# Reshaping an antibody Fv against a YjcQ family protein

A lone tryptophan ended the target's chain, on a short tail beside a mostly helical site rich in tyrosines and charged residues. The target was a YjcQ family protein from Bacillota, possibly a single domain of it, and the binder was an antibody Fv. Nothing was measured at the bench: structures and outcomes alike were computed.

Target sequence: MAKNDYYTVVYYVLSYLYECLKAGQKPKREILDLSTYPEKISDEYLIYIYKNLTNDKYLDGITFVSLPRLGIDKNLEYFKNYEDAVITPKGIEFLQENSLMRKAYDIVKDFKPW

Starting Fv: VH: QVQLQESGPGLVKPSETLSLTCTVSGGSVSYLFQDWGWIRQPPGKGLEWIGSIHVFGFTKYNPSLKSRVTISVDTSKNQFSLKMNSMTAADTAVYYCARVDYWRRRRGRRRRAGYFDYWGQGTLVTVSS VL: QSALTQPPSVSGAPGQRVAISCTGSSANIGAGYAVHWYQQLPRTAPKLLIYGNDKRASGVPDRFSGSQSGTSASLVITGLQPEDEADYFCQSWDDSLDADVFGTGTKVTVL

H: and L: mark the Fv's heavy and light chains, each numbered sequentially, and unprefixed residues belong to the target. Each design was built on and compared with the working design, the best one so far.

## Design 1: H:F33V/H:R111H

H:F33, in CDR-H1, lay against Y11, S15, Y105, V108, K109, K112 and W114. H:R111, in CDR-H3, hydrogen-bonded to D110 through its backbone.

The H:F33V/H:R111H variant was predicted to bind far less avidly than the starting design, which was kept. No reliable pose emerged. Valine was probably too short to span the surface the ring had covered, though the histidine could have contributed.

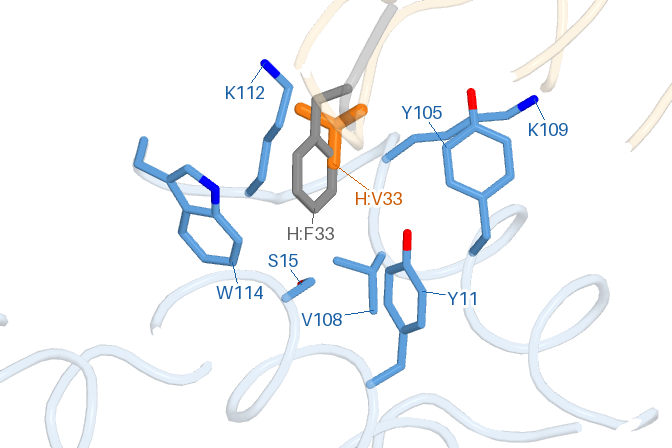
H:F33V among target residues including Y11, Y105, K112 and W114, with the old side chain gray, the new one orange and the target's residues blue. Each close-up shows one of several predicted models, with close polar atoms joined by dashes; the text follows the consensus of the predictions, so the two can differ.

## Design 2: H:D35S/H:Y102F

H:D35, in CDR-H1, formed a salt bridge with K109 and both touched and hydrogen-bonded to Y105. H:Y102, in CDR-H3, rested on K109 and hydrogen-bonded to it.

In the prediction, H:D35S/H:Y102F appeared to impair binding severely, and the complex could not be placed with confidence. Removing both the carboxylate and the phenolic hydroxyl plausibly left K109 without its polar partners.

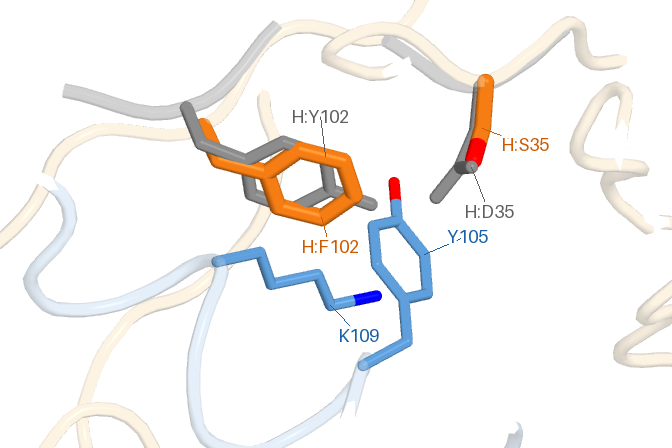
H:D35S and H:Y102F laid onto the starting pose, with Y105 and K109.

## Design 3: H:W103G/H:R111G

Both changes fell in CDR-H3, where H:W103 only grazed D110 and the backbone of H:R111 hydrogen-bonded to it.

Predicted affinity went up, and this became the working design. The backbone of H:G103 hydrogen-bonded to K112, and H:R104 now lay against W114. H:G111 made no lasting contact, and H:R112 lost its backbone bond to D110. Shedding bulk and gaining flexibility may have let the loop settle along the target's tail, although neither glycine was tested alone.

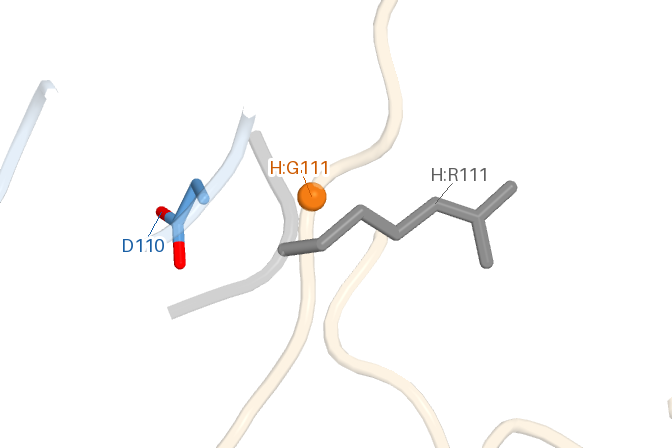
H:R111G, shown with D110.

## Design 4: H:F33S/H:K60Y

H:F33 covered the broad patch around Y11, Y105 and W114. H:K60, in CDR-H2, formed a salt bridge with D106 but sat near the like charge of K109.

With H:F33S/H:K60Y introduced, the modelled complex was weaker. H:S33 hydrogen-bonded to E19 and K112, while H:Y60 leaned on R102 and D106 and hydrogen-bonded to the latter. The H:G103 bond to K112 disappeared. The new interactions apparently did not repay the loss of a well-packed ring and a salt bridge.

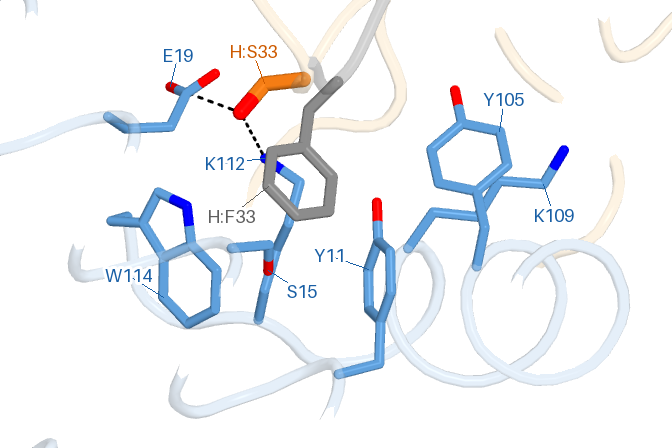
H:F33S with nearby target residues, including E19, Y105, K112 and W114.

## Design 5: H:D35S/H:F56L

H:D35 engaged Y105 and K109, and H:F56, in CDR-H2, nestled against Y18, L95 and Q96.

This variant was expected to bind far less avidly than the working design, and its pose was uncertain. A second large drop involving H:D35S cast suspicion on the lost salt bridge, but leucine also offered less flat surface than phenylalanine.

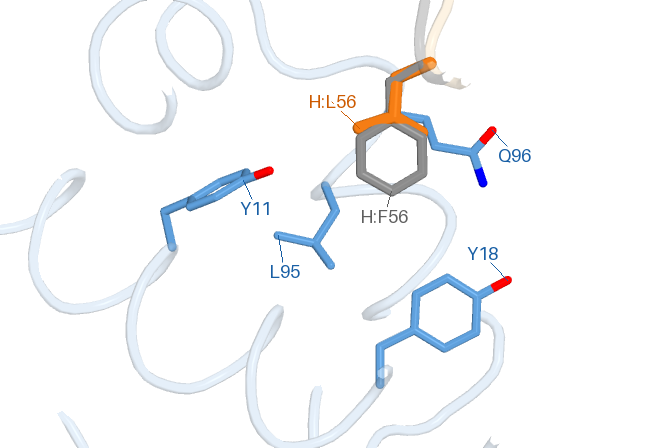
H:F56L laid onto the working design's pose, beside Y11, Y18, L95 and Q96.

## Design 6: H:F58E/H:Y102D

H:F58, in CDR-H2, sat against M101, R102 and Y105, while H:Y102 contacted K109.

H:F58E/H:Y102D appeared to impair predicted binding badly, leaving no trustworthy pose. Acids near R102 and K109 might have seemed complementary, but each replaced a ring. Arginine and lysine also present long hydrocarbon stems, which a carboxylate covers poorly.

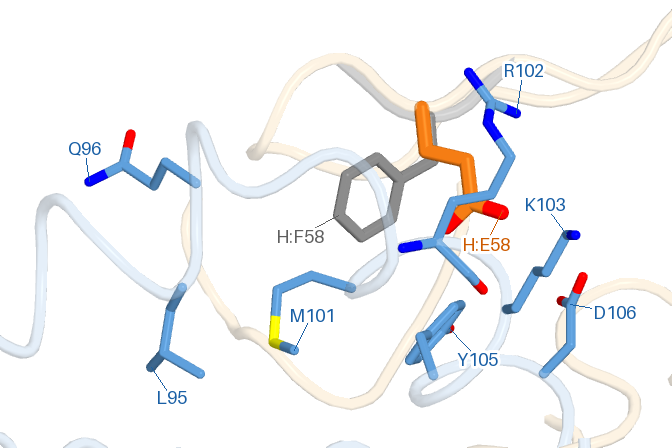
H:F58E laid onto the working design's pose, near M101, R102, Y105 and D106.

## Design 7: H:F58Y/H:R109K

H:F58 touched M101, R102 and Y105. H:R109, in CDR-H3, had no persistent partner on the target.

Predicted affinity stayed about the same, and the working design was retained. H:Y58 kept R102 and Y105 but not M101, and H:K109 remained unengaged. Preserving the aromatic ring seemed sufficient, with no evident gain from the hydroxyl.

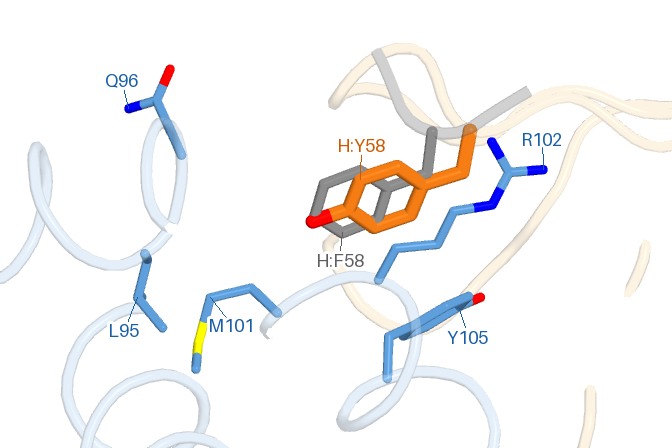
H:F58Y beside M101, R102 and Y105.

## Design 8: H:F58L/H:R105Y

H:F58 again started against M101, R102 and Y105. H:R105, in CDR-H3, lay on F111 and shared a backbone-to-backbone hydrogen bond with K112.

With both changes, the computed complex was much weaker. H:L58 held only R102, and H:Y105 merely brushed D110, F111 and K112. H:F33 picked up E19, but the backbone bonds from H:S30 to K22 and H:L32 to E19 vanished, as did the contact of H:F56 with Y18. Poorer fit at either changed position may have unsettled the wider interface.

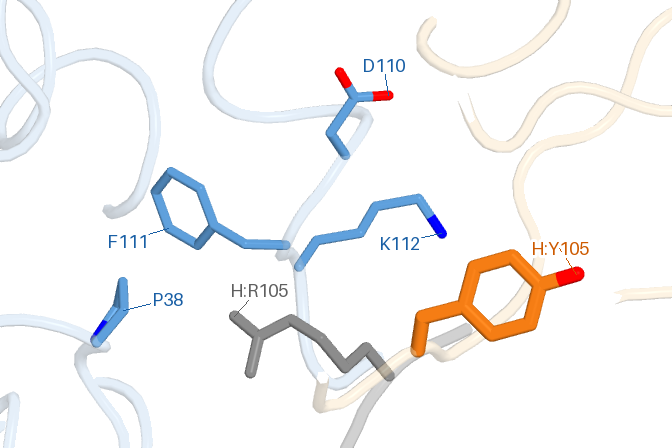
H:R105Y with P38, D110, F111 and K112.

## Design 9: H:F56Y/H:R105F

H:F56 rested on Y18, L95 and Q96, and H:R105 ran alongside F111 and K112.

The H:F56Y/H:R105F variant was predicted to bind much less avidly, with no dependable pose. A ring at H:105 had now accompanied a large drop twice, suggesting a poor fit against the tail. The added hydroxyl at H:56 could also have crowded its neighbours.

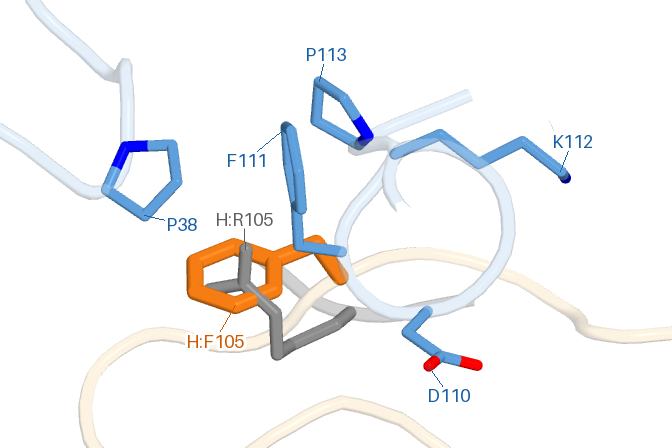
H:R105F near D110, F111, K112 and P113.

## Design 10: H:R105K/H:G108D

H:R105 contacted F111 and K112, while H:G108, further along CDR-H3, only skimmed P38.

H:R105K/H:G108D appeared to have little effect on predicted binding and was not carried forward. H:K105 kept the backbone bond to K112 without the F111 packing, and H:D108 found no stable partner. A flexible, basic side chain that preserved the backbone pairing seemed adequate at H:105.

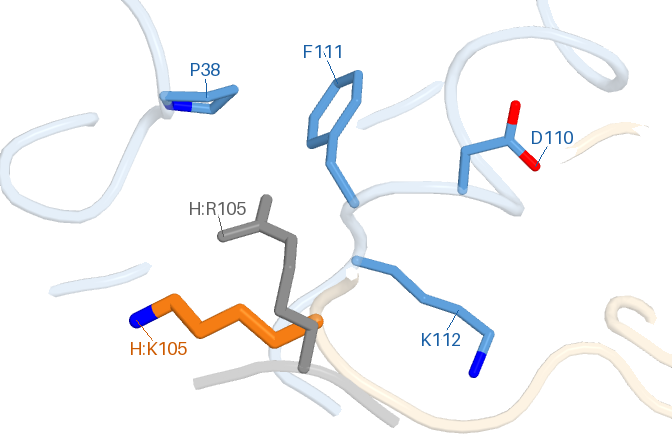
H:R105K with P38, D110, F111 and K112.

## Design 11: H:S30G/H:G103A

Both old residues hydrogen-bonded through their backbones, H:S30 in CDR-H1 to K22 and H:G103 to K112.

Predicted affinity went down. H:G30 kept its bond, and H:F56 gained Y11. However, H:A103 only grazed K109 and D110, and neither it nor H:R105 bonded to K112. Even a methyl group may have disturbed the loop's approach to the tail, though extra flexibility at H:30 could also have carried a cost.

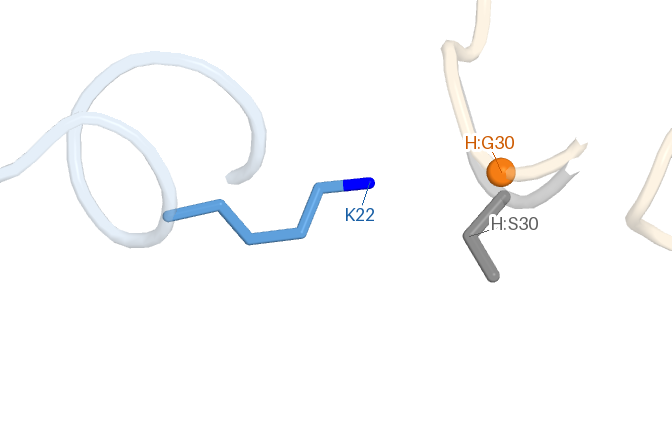
H:S30G, shown with K22.

## Design 12: H:F58V/H:R106G

H:F58 covered M101, R102 and Y105, whereas H:R106, in CDR-H3, made no sustained target contact.

With H:F58V/H:R106G introduced, the modelled complex was far weaker and its arrangement unresolved. Valine's short reach was the likelier cause, although a glycine could have altered CDR-H3 without touching the target.

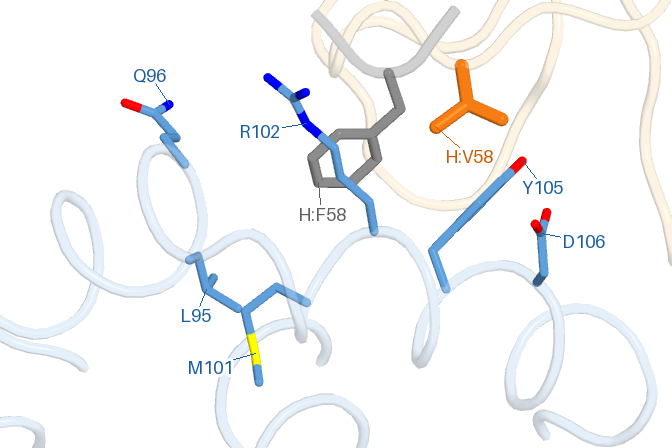
H:F58V near M101, R102, Y105 and D106.

## Design 13: H:Y31R/H:Y102S

H:Y31, in CDR-H1, leaned on E19, and H:Y102 both covered and hydrogen-bonded to K109.

This variant was expected to bind less avidly than the working design. H:R31 formed no lasting contact despite the nearby acid, and H:S102 scarcely reached K109 and D110. H:L32 lost its backbone bond to E19, while H:F33 gained contact with E19 and H:R112 engaged D106 and D110. Serine offered a hydroxyl but apparently lacked the length to deliver it.

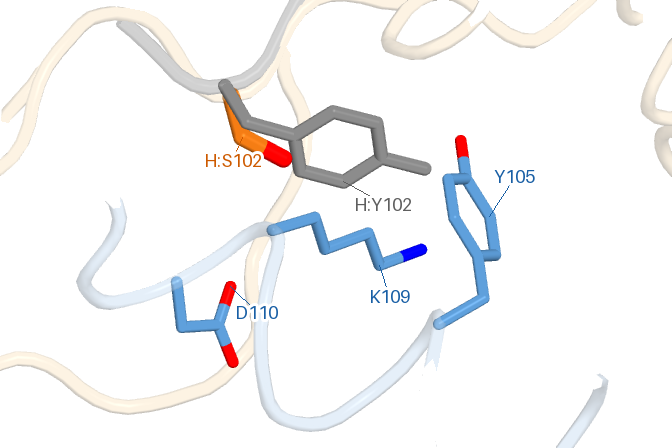
H:Y102S with Y105, K109 and D110.

## Design 14: H:F58I/H:R112K

H:F58 packed against M101, R102 and Y105. H:R112, in CDR-H3, only brushed D110 in the working design.

H:F58I/H:R112K appeared to impair computed binding heavily, and no convincing pose was found. Alongside the leucine and valine results, this suggested that hydrophobicity could not replace a flat ring at H:58, though the lysine's share was unknown.

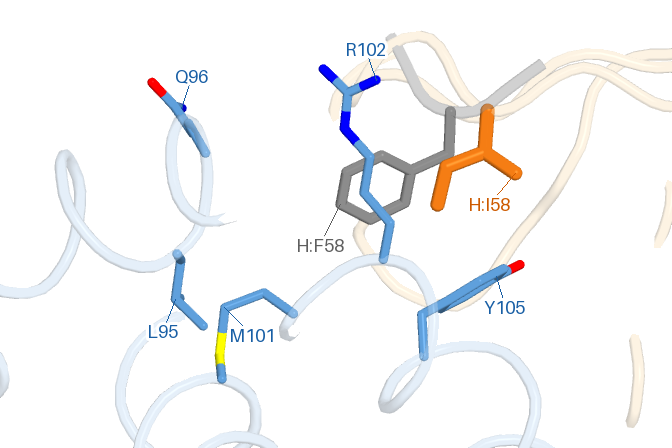
H:F58I beside M101, R102 and Y105.

## Design 15: H:F33D/H:G103N

H:F33 occupied the patch bordered by Y11, Y105 and W114, and the backbone of H:G103 bonded to K112.

Predicted affinity fell steeply, and the pose was unreliable. Aspartate would have put a charge against aromatic surface and near E19, while asparagine added a side chain where alanine had already accompanied a loss. Either could have been responsible.

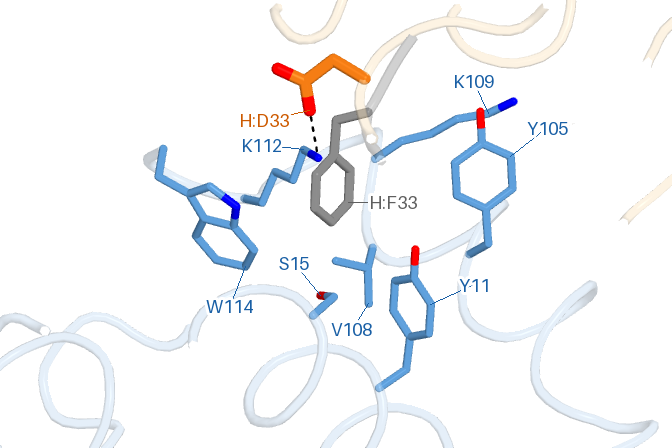
H:F33D among Y11, S15, Y105, V108, K109, K112 and W114.

## Design 16: H:L32Y/H:F58Q

H:L32, in CDR-H1, fitted against S15, Y18 and E19, with a backbone hydrogen bond to E19. H:F58 lay on M101, R102 and Y105.

With these changes, the predicted complex was much weaker and could not be positioned reliably. Tyrosine may have been too bulky against the helix, and glutamine removed the ring from H:58.

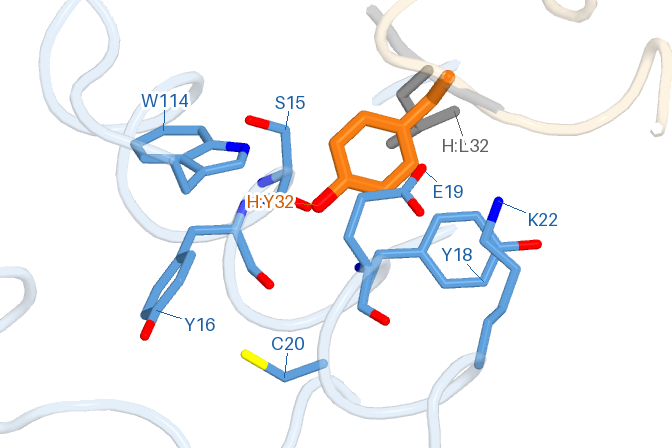
H:L32Y laid onto the working design's pose, near S15, Y18, E19 and K22.

## Design 17: H:R110Y/L:Y33N

H:R110, in CDR-H3, only grazed D110, and L:Y33, in CDR-L1, had no regular contact with the target.

The H:R110Y/L:Y33N variant was predicted to bind more avidly and became the working design. Neither new residue held a steady contact. Elsewhere, H:R112 gained a salt bridge to D106 and a hydrogen bond to its backbone, H:F33 traded V108 for E19, and H:K60 no longer sat close to K109. The benefit was presumably indirect, perhaps through loop shape, and the contacts did not reveal which change supplied it.

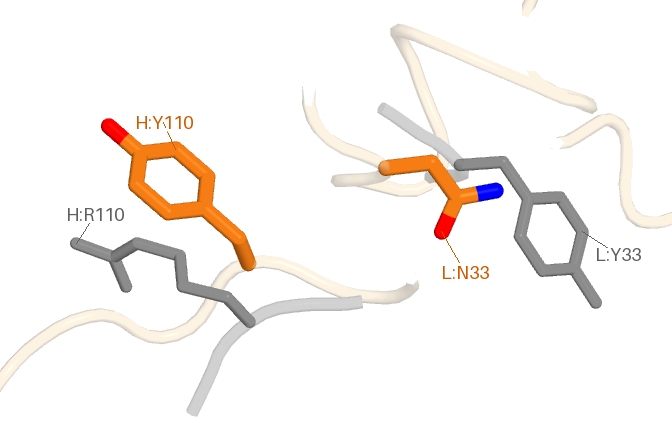
H:R110Y and L:Y33N, with no target residue close enough to be drawn.

## The final design

Design 17 was the best overall, carrying H:W103G/H:R110Y/H:R111G/L:Y33N. It was predicted to bind far better than the start, with a confidently modelled interface.

Final Fv: VH: QVQLQESGPGLVKPSETLSLTCTVSGGSVSYLFQDWGWIRQPPGKGLEWIGSIHVFGFTKYNPSLKSRVTISVDTSKNQFSLKMNSMTAADTAVYYCARVDYGRRRRGRYGRAGYFDYWGQGTLVTVSS VL: QSALTQPPSVSGAPGQRVAISCTGSSANIGAGNAVHWYQQLPRTAPKLLIYGNDKRASGVPDRFSGSQSGTSASLVITGLQPEDEADYFCQSWDDSLDADVFGTGTKVTVL

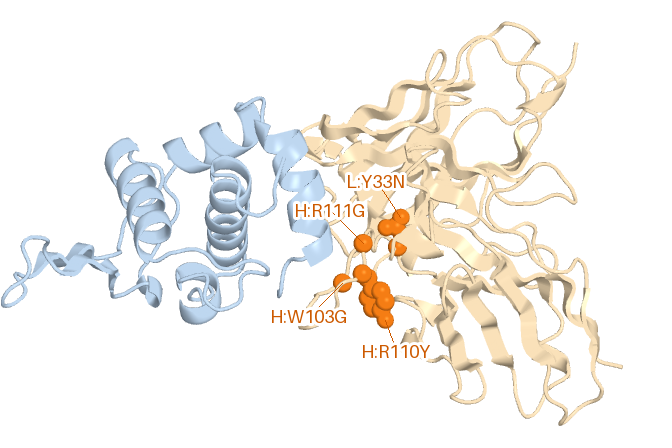
The whole final complex, with the target pale blue, the binder pale orange and side chains that differ from the start as orange spheres.

## What this target wanted from a binder

The heavy chain carried the modelled interface. Because changes always came in pairs, preferences at single positions remained inferences.

The predictions favored keeping an aromatic core. The best-supported case was phenylalanine or tyrosine at H:58, against R102 and Y105; every aliphatic, amide or acidic replacement accompanied a large drop. They also favored phenylalanine at H:33, finally against S15, E19, K112 and W114, and at H:56, against L95 and Q96. Beside these, H:Y31 and H:L32 covered the helix around E19.

The favored polar partners were aspartate at H:35 for Y105 and K109, tyrosine at H:102 for K109, lysine at H:60 for D106, and arginine at H:112 for D106 and D110. Along the tail, the predictions favored glycine at H:103 and arginine or lysine at H:105, both bonding to K112 through the backbone, with H:R104 against P113 and W114.

They argued against shrinking the core rings, trading them for charges, adding a side chain at H:103, or placing a ring at H:32 or H:105. Both predicted gains came from replacing large residues that had little or only backbone contact with the target, leaving the core intact.